The site on small ribosomal subunit protein bS6 poses a mixed chemical problem: its strands expose aliphatic, aromatic and methionine side chains, with charged residues among them and on the neighboring helices. A binder has to cover the nonpolar surface while leaving those charges paired or solvated. The binder here is a nanobody (VHH), numbered sequentially along its chain and not by an antibody scheme. All structures and effects on binding are computed, not measured, and may be mistaken.

Target sequence: MSRIRHYETMFIVKPTLSDEETVAQIELVKTNIEKNGGEIVACDDMGSRPLAYEIDKHKRGHYYIAYFKAPTEAILELERNYRINENIIRFIFIKYENNREMGAYNNMCEVALKKAAK

Starting nanobody: QVQLVESGGGLVQAGGSLRLSCTASGRTLSDYYVAWFRQAPGKERDRVSAIIFADGIAWYHDSVKGRFTISRDNAKNTVYLQMNSLKPEDTAVYYCAAPRWSGRSTVLKYDYWGQGTQVTVSS

In silico complex, binder last:
Amino acid sequence: MSRIRHYETMFIVKPTLSDEETVAQIELVKTNIEKNGGEIVACDDMGSRPLAYEIDKHKRGHYYIAYFKAPTEAILELERNYRINENIIRFIFIKYENNREMGAYNNMCEVALKKAAK
Amino acid sequence: QVQLVESGGGLVQAGGSLRLSCTASGRTLSDYYVAWFRQAPGKERDRVSAIIFADGIAWYHDSVKGRFTISRDNAKNTVYLQMNSLKPEDTAVYYCAAPRWSGRSTVLKYDYWGQGTQVTVSS
């Protein structure tokens, strides 16, 4: 059954890419979400930020967040897409369901949308 | 059953510092994604910071970047939020939240939430 659920994905692009290459990686992630029946709700380009400690000799990474809706089965394919992408050094998916979680989700989406409009 | 307990809140003057702690009972936090949220009166919860997996990748909301630091002490089974240069707009109840460990390649959920600790920053 293709149930639509609310998700967040946070991913970190390795810092050695050019600005253009970084945008291409972000667009690839968004395209993969859409190809798997997802709809982007909001995005947050958090920019370069320090890692808590080094990953593969990198002390920084480019953090990006996408808030999206998708059928539950899409997540396995999106996870596979991340795992094969050498330019993505870390990723997570977070699912939001109950009222408390959805309140926080909607607030985070609103903040991200306001940031992007500026 | 896992219980998360926040501590370290209180009243502080603007410009001051506080260190919040989130301690898990019954299980270790070493494999958990842990996030700090805050909720000001009349508002929904906002994610302030998170630490991902045992490898400790940290995320910060822009409003606290450079002022707050999340860290983990595995020996104490505790995640900390060091809050420096506090402002009145940081006033909120602070919650820690973490997922259940499943061992599968699956999506994270905030299965566990603490009761919260009040932080009040006076001007």

Each variant is built on and compared with the reference, the best design so far, which is initially the starting nanobody.

## Variant 1: A54K+Y110W

A54K+Y110W is expected to leave affinity about the same and is not kept. In CDR3, Trp110 lies against target Ile94 and Tyr96 and hydrogen-bonds to the latter, just as tyrosine does, suggesting that either aromatic ring suits this patch. In CDR2, Lys54 merely trades a glancing contact with target Tyr53 for one with Ala52.

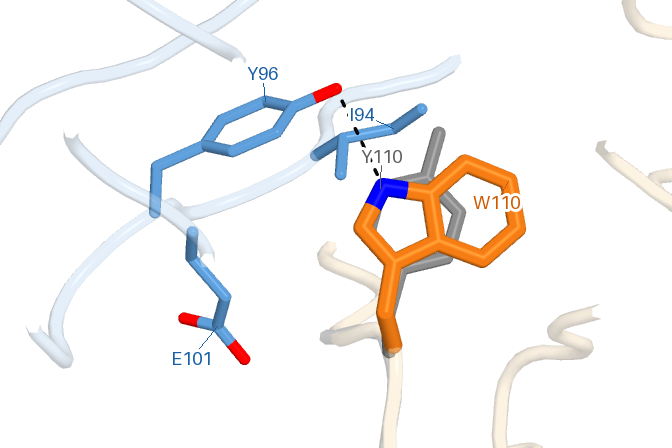
Y110W beside target Ile94, Tyr96 and Glu101, with the old side chain gray, the new one orange and target residues blue. Only one of the repeated predictions is pictured each time, with dashes for its possible hydrogen bonds; the description keeps to bonds found in a majority of the models.

## Variant 2: W101R

The calculation is indifferent to W101R, so the reference stands. Neither side chain at this CDR3 position makes lasting contact with the target, which probably explains the tolerance, although binder Lys109 loses its salt bridge to target Glu97.

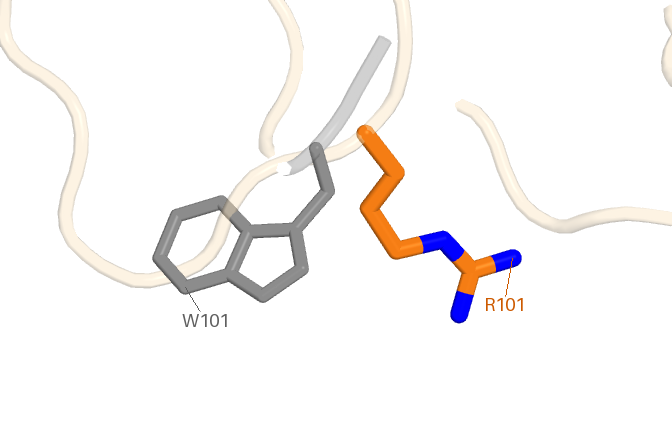
W101R, with no target residue near enough to be drawn.

## Variant 3: Y33L

Y33L is predicted to bind better and becomes the reference. In CDR1, Tyr33 rests on target Ile92 and Ile94, whereas leucine keeps only Ile94. Elsewhere, binder Gly56 gains a main-chain hydrogen bond with target Ala52. The smaller nonpolar side chain may let CDR2 settle differently, since its own contacts do not explain the gain.

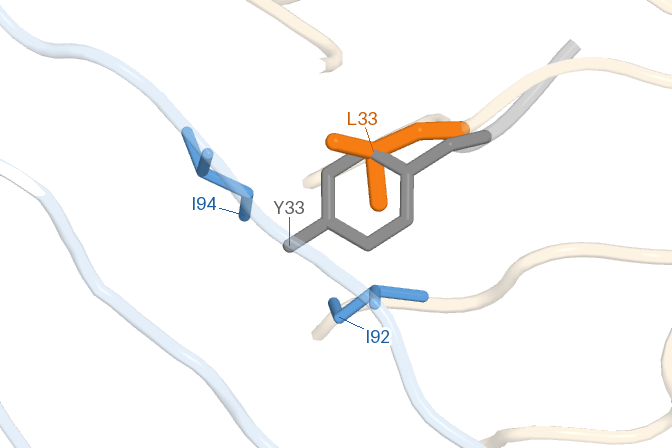
Y33L with target Ile92 and Ile94.

## Variant 4: A58Y+Y110V

A58Y+Y110V is expected to reduce affinity greatly and is discarded. Val110 only grazes the target, where tyrosine covers Ile94 and Tyr96. In CDR2, Tyr58 meets target Ala52 but lacks alanine's backbone hydrogen bond to target Tyr63, and binder Tyr60 and Asp62 both lose their links to target Arg49. Either swap could be responsible.

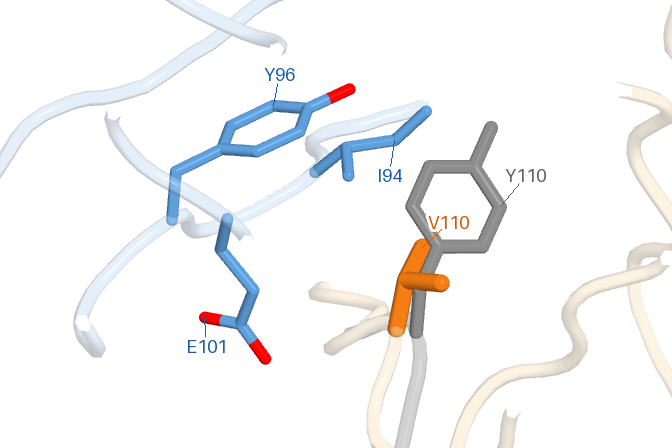
Y110V with target Ile94, Tyr96 and Glu101.

## Variant 5: A58T

With A58T, predicted binding is essentially unchanged, and alanine stays. Thr58 just brushes target Tyr63, without the backbone hydrogen bond, while binder Ile52 and Phe53 gain contacts with target Met10 and Arg90, respectively. That bond thus appears dispensable, or at least replaceable.

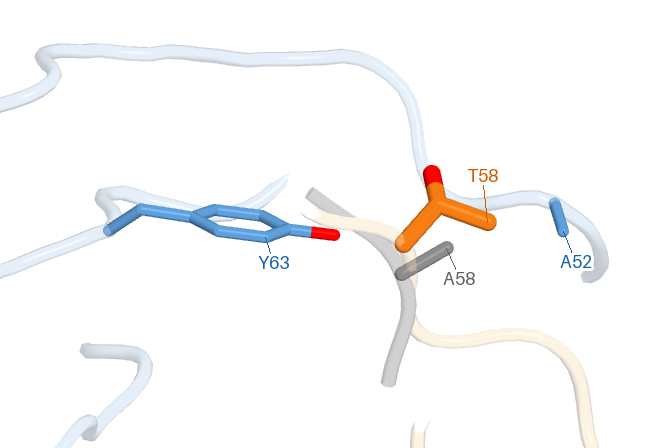
A58T near target Ala52 and Tyr63.

## Variant 6: T106A

T106A is neither favored nor disfavored by the calculation and is not adopted. Both residues sit against Glu79 on a target helix, so the threonine hydroxyl in CDR3 seems to add little.

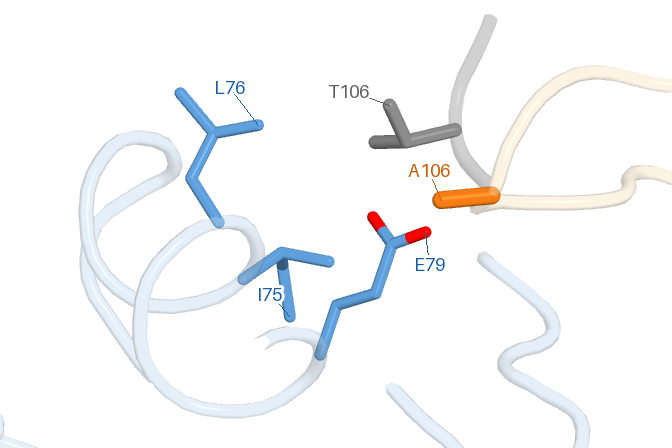
T106A with target Ile75, Leu76 and Glu79.

## Variant 7: L33A+L108W

L33A+L108W is a poorer predicted binder and is dropped. Ala33 gives up leucine's contact with target Ile94 and scarcely reaches Ile92. In CDR3, Trp108 retains the main-chain hydrogen bonds to target Phe93 and Lys95 and adds contact with Ile92. Lost nonpolar coverage at binder position 33 is a plausible cause, but the swaps are not tested separately.

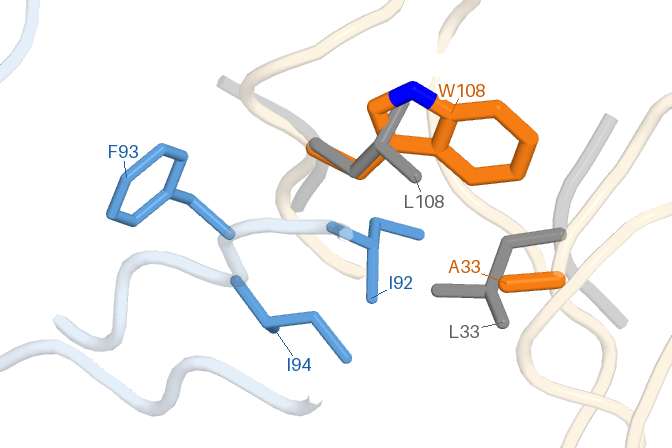
L33A+L108W with target Ile92, Phe93 and Ile94.

## Variant 8: G56S

G56S is predicted to bind about as well as the reference, which is retained. Serine preserves the main-chain bond to target Ala52 and leans on target Tyr53 in place of glycine's backbone hydrogen bond to it. This part of CDR2 apparently does not require glycine.

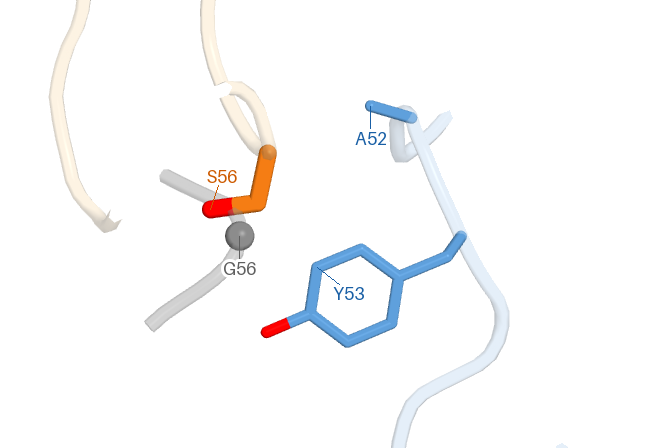
G56S beside target Ala52 and Tyr53.

## Variant 9: A58G+Y110I

A58G+Y110I is disfavored by the calculation and set aside. Ile110 contacts target Tyr96 and Glu101 but leaves Ile94. Gly58 has no persistent target contact, and binder Gly56 loses its bond to target Ala52. The missing ring, a more flexible CDR2, or both could account for the decline.

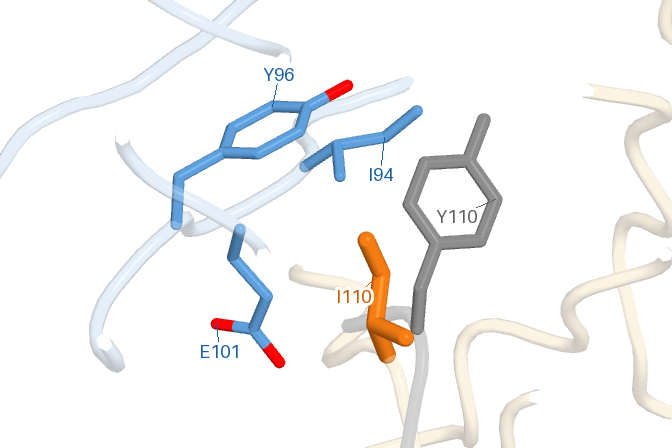
Y110I with target Ile94, Tyr96 and Glu101.

## Variant 10: L108Q

L108Q has little effect on expected affinity and is not carried forward. Glutamine, like leucine and tryptophan, hydrogen-bonds through its backbone to that of target Phe93 and Lys95. Such strand pairing probably depends little on the side chain.

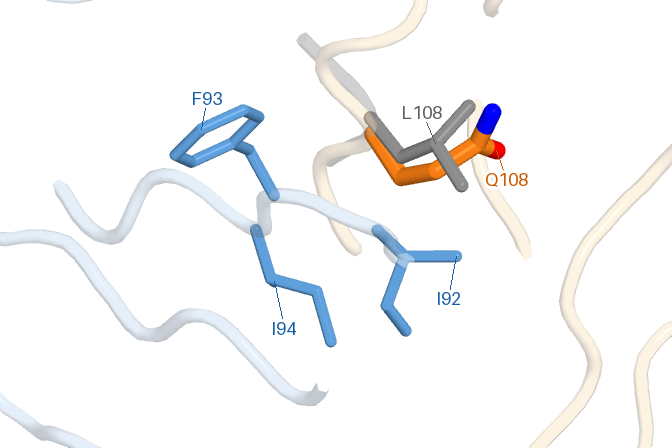
L108Q alongside target Ile92, Phe93 and Ile94.

## Variant 11: Y110K

Y110K is expected to be a much weaker binder and is rejected. Tyrosine's packing against target Ile94 and Tyr96 disappears, lysine finds no stable partner, and the nanobody shifts, with its Ile52 leaving target Ile92. This swap isolates position 110 and suggests that a flexible, charged chain cannot replace a broad ring on this largely nonpolar patch. The earlier paired swaps there fit that reading.

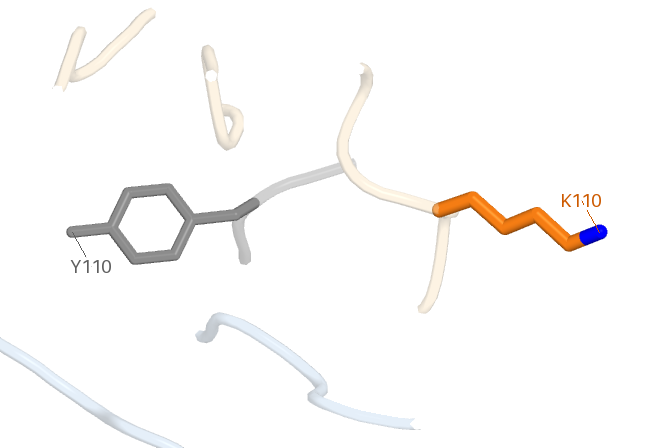
Y110K, with the old binder superposed on the new pose and no target residue close enough to be drawn.

## Variant 12: F53W+K109D

F53W+K109D is predicted to bind far worse, so the reference holds. Binder Lys109 lies against target Glu97 and Glu101 and forms a salt bridge with the latter, whereas Asp109 contacts only target Lys95. Trp53 loses phenylalanine's faint contact with target Tyr53, and the binding pose moves. Repulsion between aspartate and the glutamates is a reasonable inference, though the tryptophan may contribute.

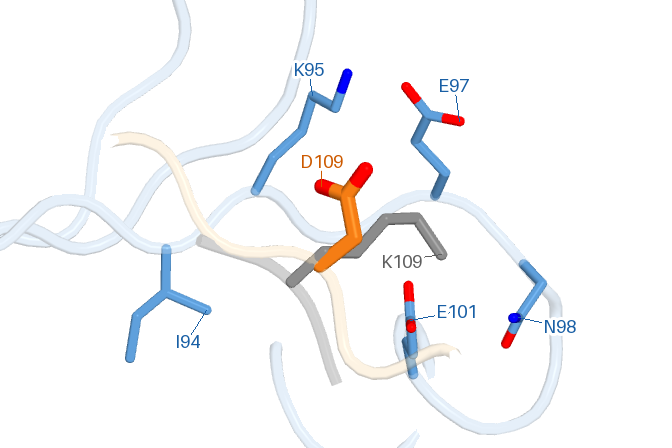
K109D with target Ile94, Lys95, Glu97, Asn98 and Glu101.

## Variant 13: I57W

I57W yields a comparable predicted binder and is not kept. Isoleucine at this CDR2 position touches target Ile12 and Arg90, while tryptophan reaches target Met46, Arg49 and Tyr63. The new packing may offset the loss of the old contacts and of the bond between binder Gly56 and target Ala52.

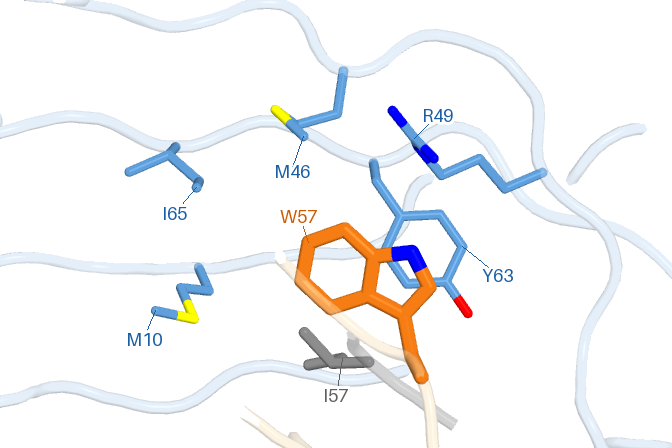
I57W with target Met10, Met46, Arg49, Tyr63 and Ile65, the old binder superposed on the new pose.

## Variant 14: G56I

Computed affinity stays about level with G56I, and glycine remains. Ile56 keeps the main-chain bond to target Ala52 and nestles against target Leu51, Tyr53 and Ile55. However, binder positions 54 and 56 both lose backbone hydrogen bonds to target Tyr53, perhaps cancelling the added burial.

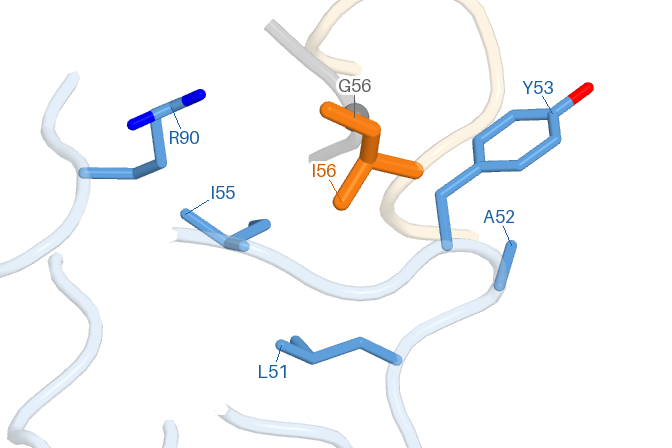
G56I with target Leu51, Ala52, Tyr53, Ile55 and Arg90.

## Variant 15: D55N+W59F

D55N+W59F is expected to enhance affinity and becomes the reference. Asn55 makes the same contacts as aspartate, resting on target Arg90 with backbone hydrogen bonds to it and to target Tyr53. Phe59 keeps tryptophan's contacts with target Met10 and Met46 and exchanges Tyr63 for Ile65. Binder Ile51 now reaches target Ala52, and binder Ile57 reaches target Phe91 and Ile92, although binder Arg47 loses a hydrogen bond to target Tyr96. CDR2 may fit the sheet more closely, but neither swap can be credited alone.

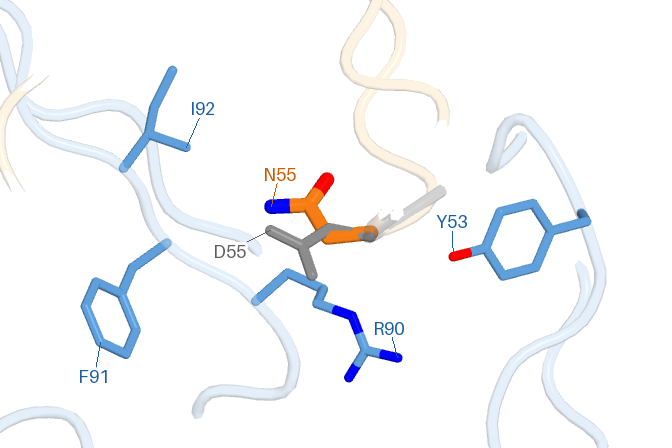
D55N with target Tyr53, Arg90, Phe91 and Ile92.

## Variant 16: I57L

I57L is predicted to bind much like the reference and is not adopted. Leucine keeps target Ile92 and trades Arg90 and Phe91 for Met10 and Ile12, while binder Arg47 regains its bond to target Tyr96. As with tryptophan, one set of largely nonpolar contacts seems to substitute for another.

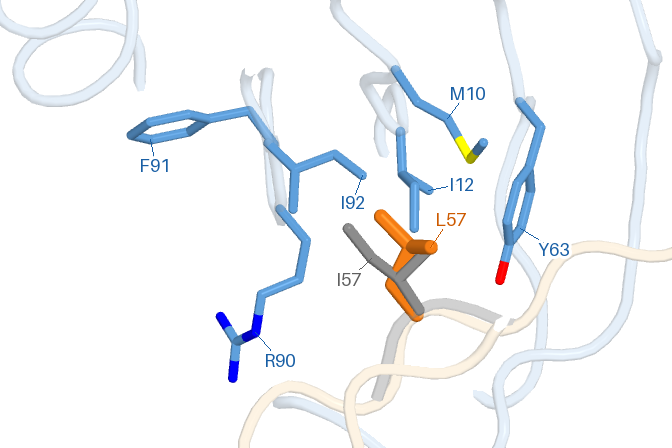
I57L with target Met10, Ile12, Tyr63, Arg90, Phe91 and Ile92.

## The resulting design and the site's preferences

The best design overall is Y33L+D55N+W59F. It is predicted to bind far better than the starting nanobody, and its interface is modelled with confidence.

Final nanobody: QVQLVESGGGLVQAGGSLRLSCTASGRTLSDYLVAWFRQAPGKERDRVSAIIFANGIAFYHDSVKGRFTISRDNAKNTVYLQMNSLKPEDTAVYYCAAPRWSGRSTVLKYDYWGQGTQVTVSS

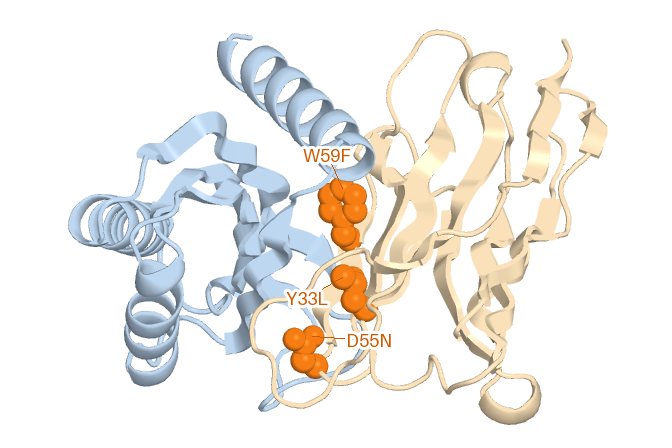
The whole final complex, with the target pale blue, the binder pale orange and side chains that differ from the start as orange spheres.

The predictions favor an aromatic residue at binder position 110, covering target Ile94 and Tyr96, and a medium-sized nonpolar residue, leucine, at position 33 against target Ile94. In CDR2 they favor Asn55 and Phe59 as a pair, the former at target Arg90 and the latter on target Met10, Met46 and Ile65. Binder Lys109 appears well matched to target Glu101.

The model also places binder Val107 on target Ile75 and Phe93, and uses the nanobody framework: Phe37 lies on target Ala104 and Met108, Arg47 pairs with target Glu8, and Asp62 with target Arg49 and Lys115. No swap tests these positions. Binder positions 56 and 108 bond through the backbone and accept other side chains, position 57 accepts each hydrophobic residue tried, and positions 101 and 106 tolerate their swaps.

The predictions argue most directly against lysine at binder position 110. With less certainty, because the swaps come in pairs, they also disfavor valine or isoleucine there, aspartate at 109 and alanine at 33, and they leave the accompanying swaps under suspicion: tyrosine or glycine at 58, and tryptophan at 53 or 108.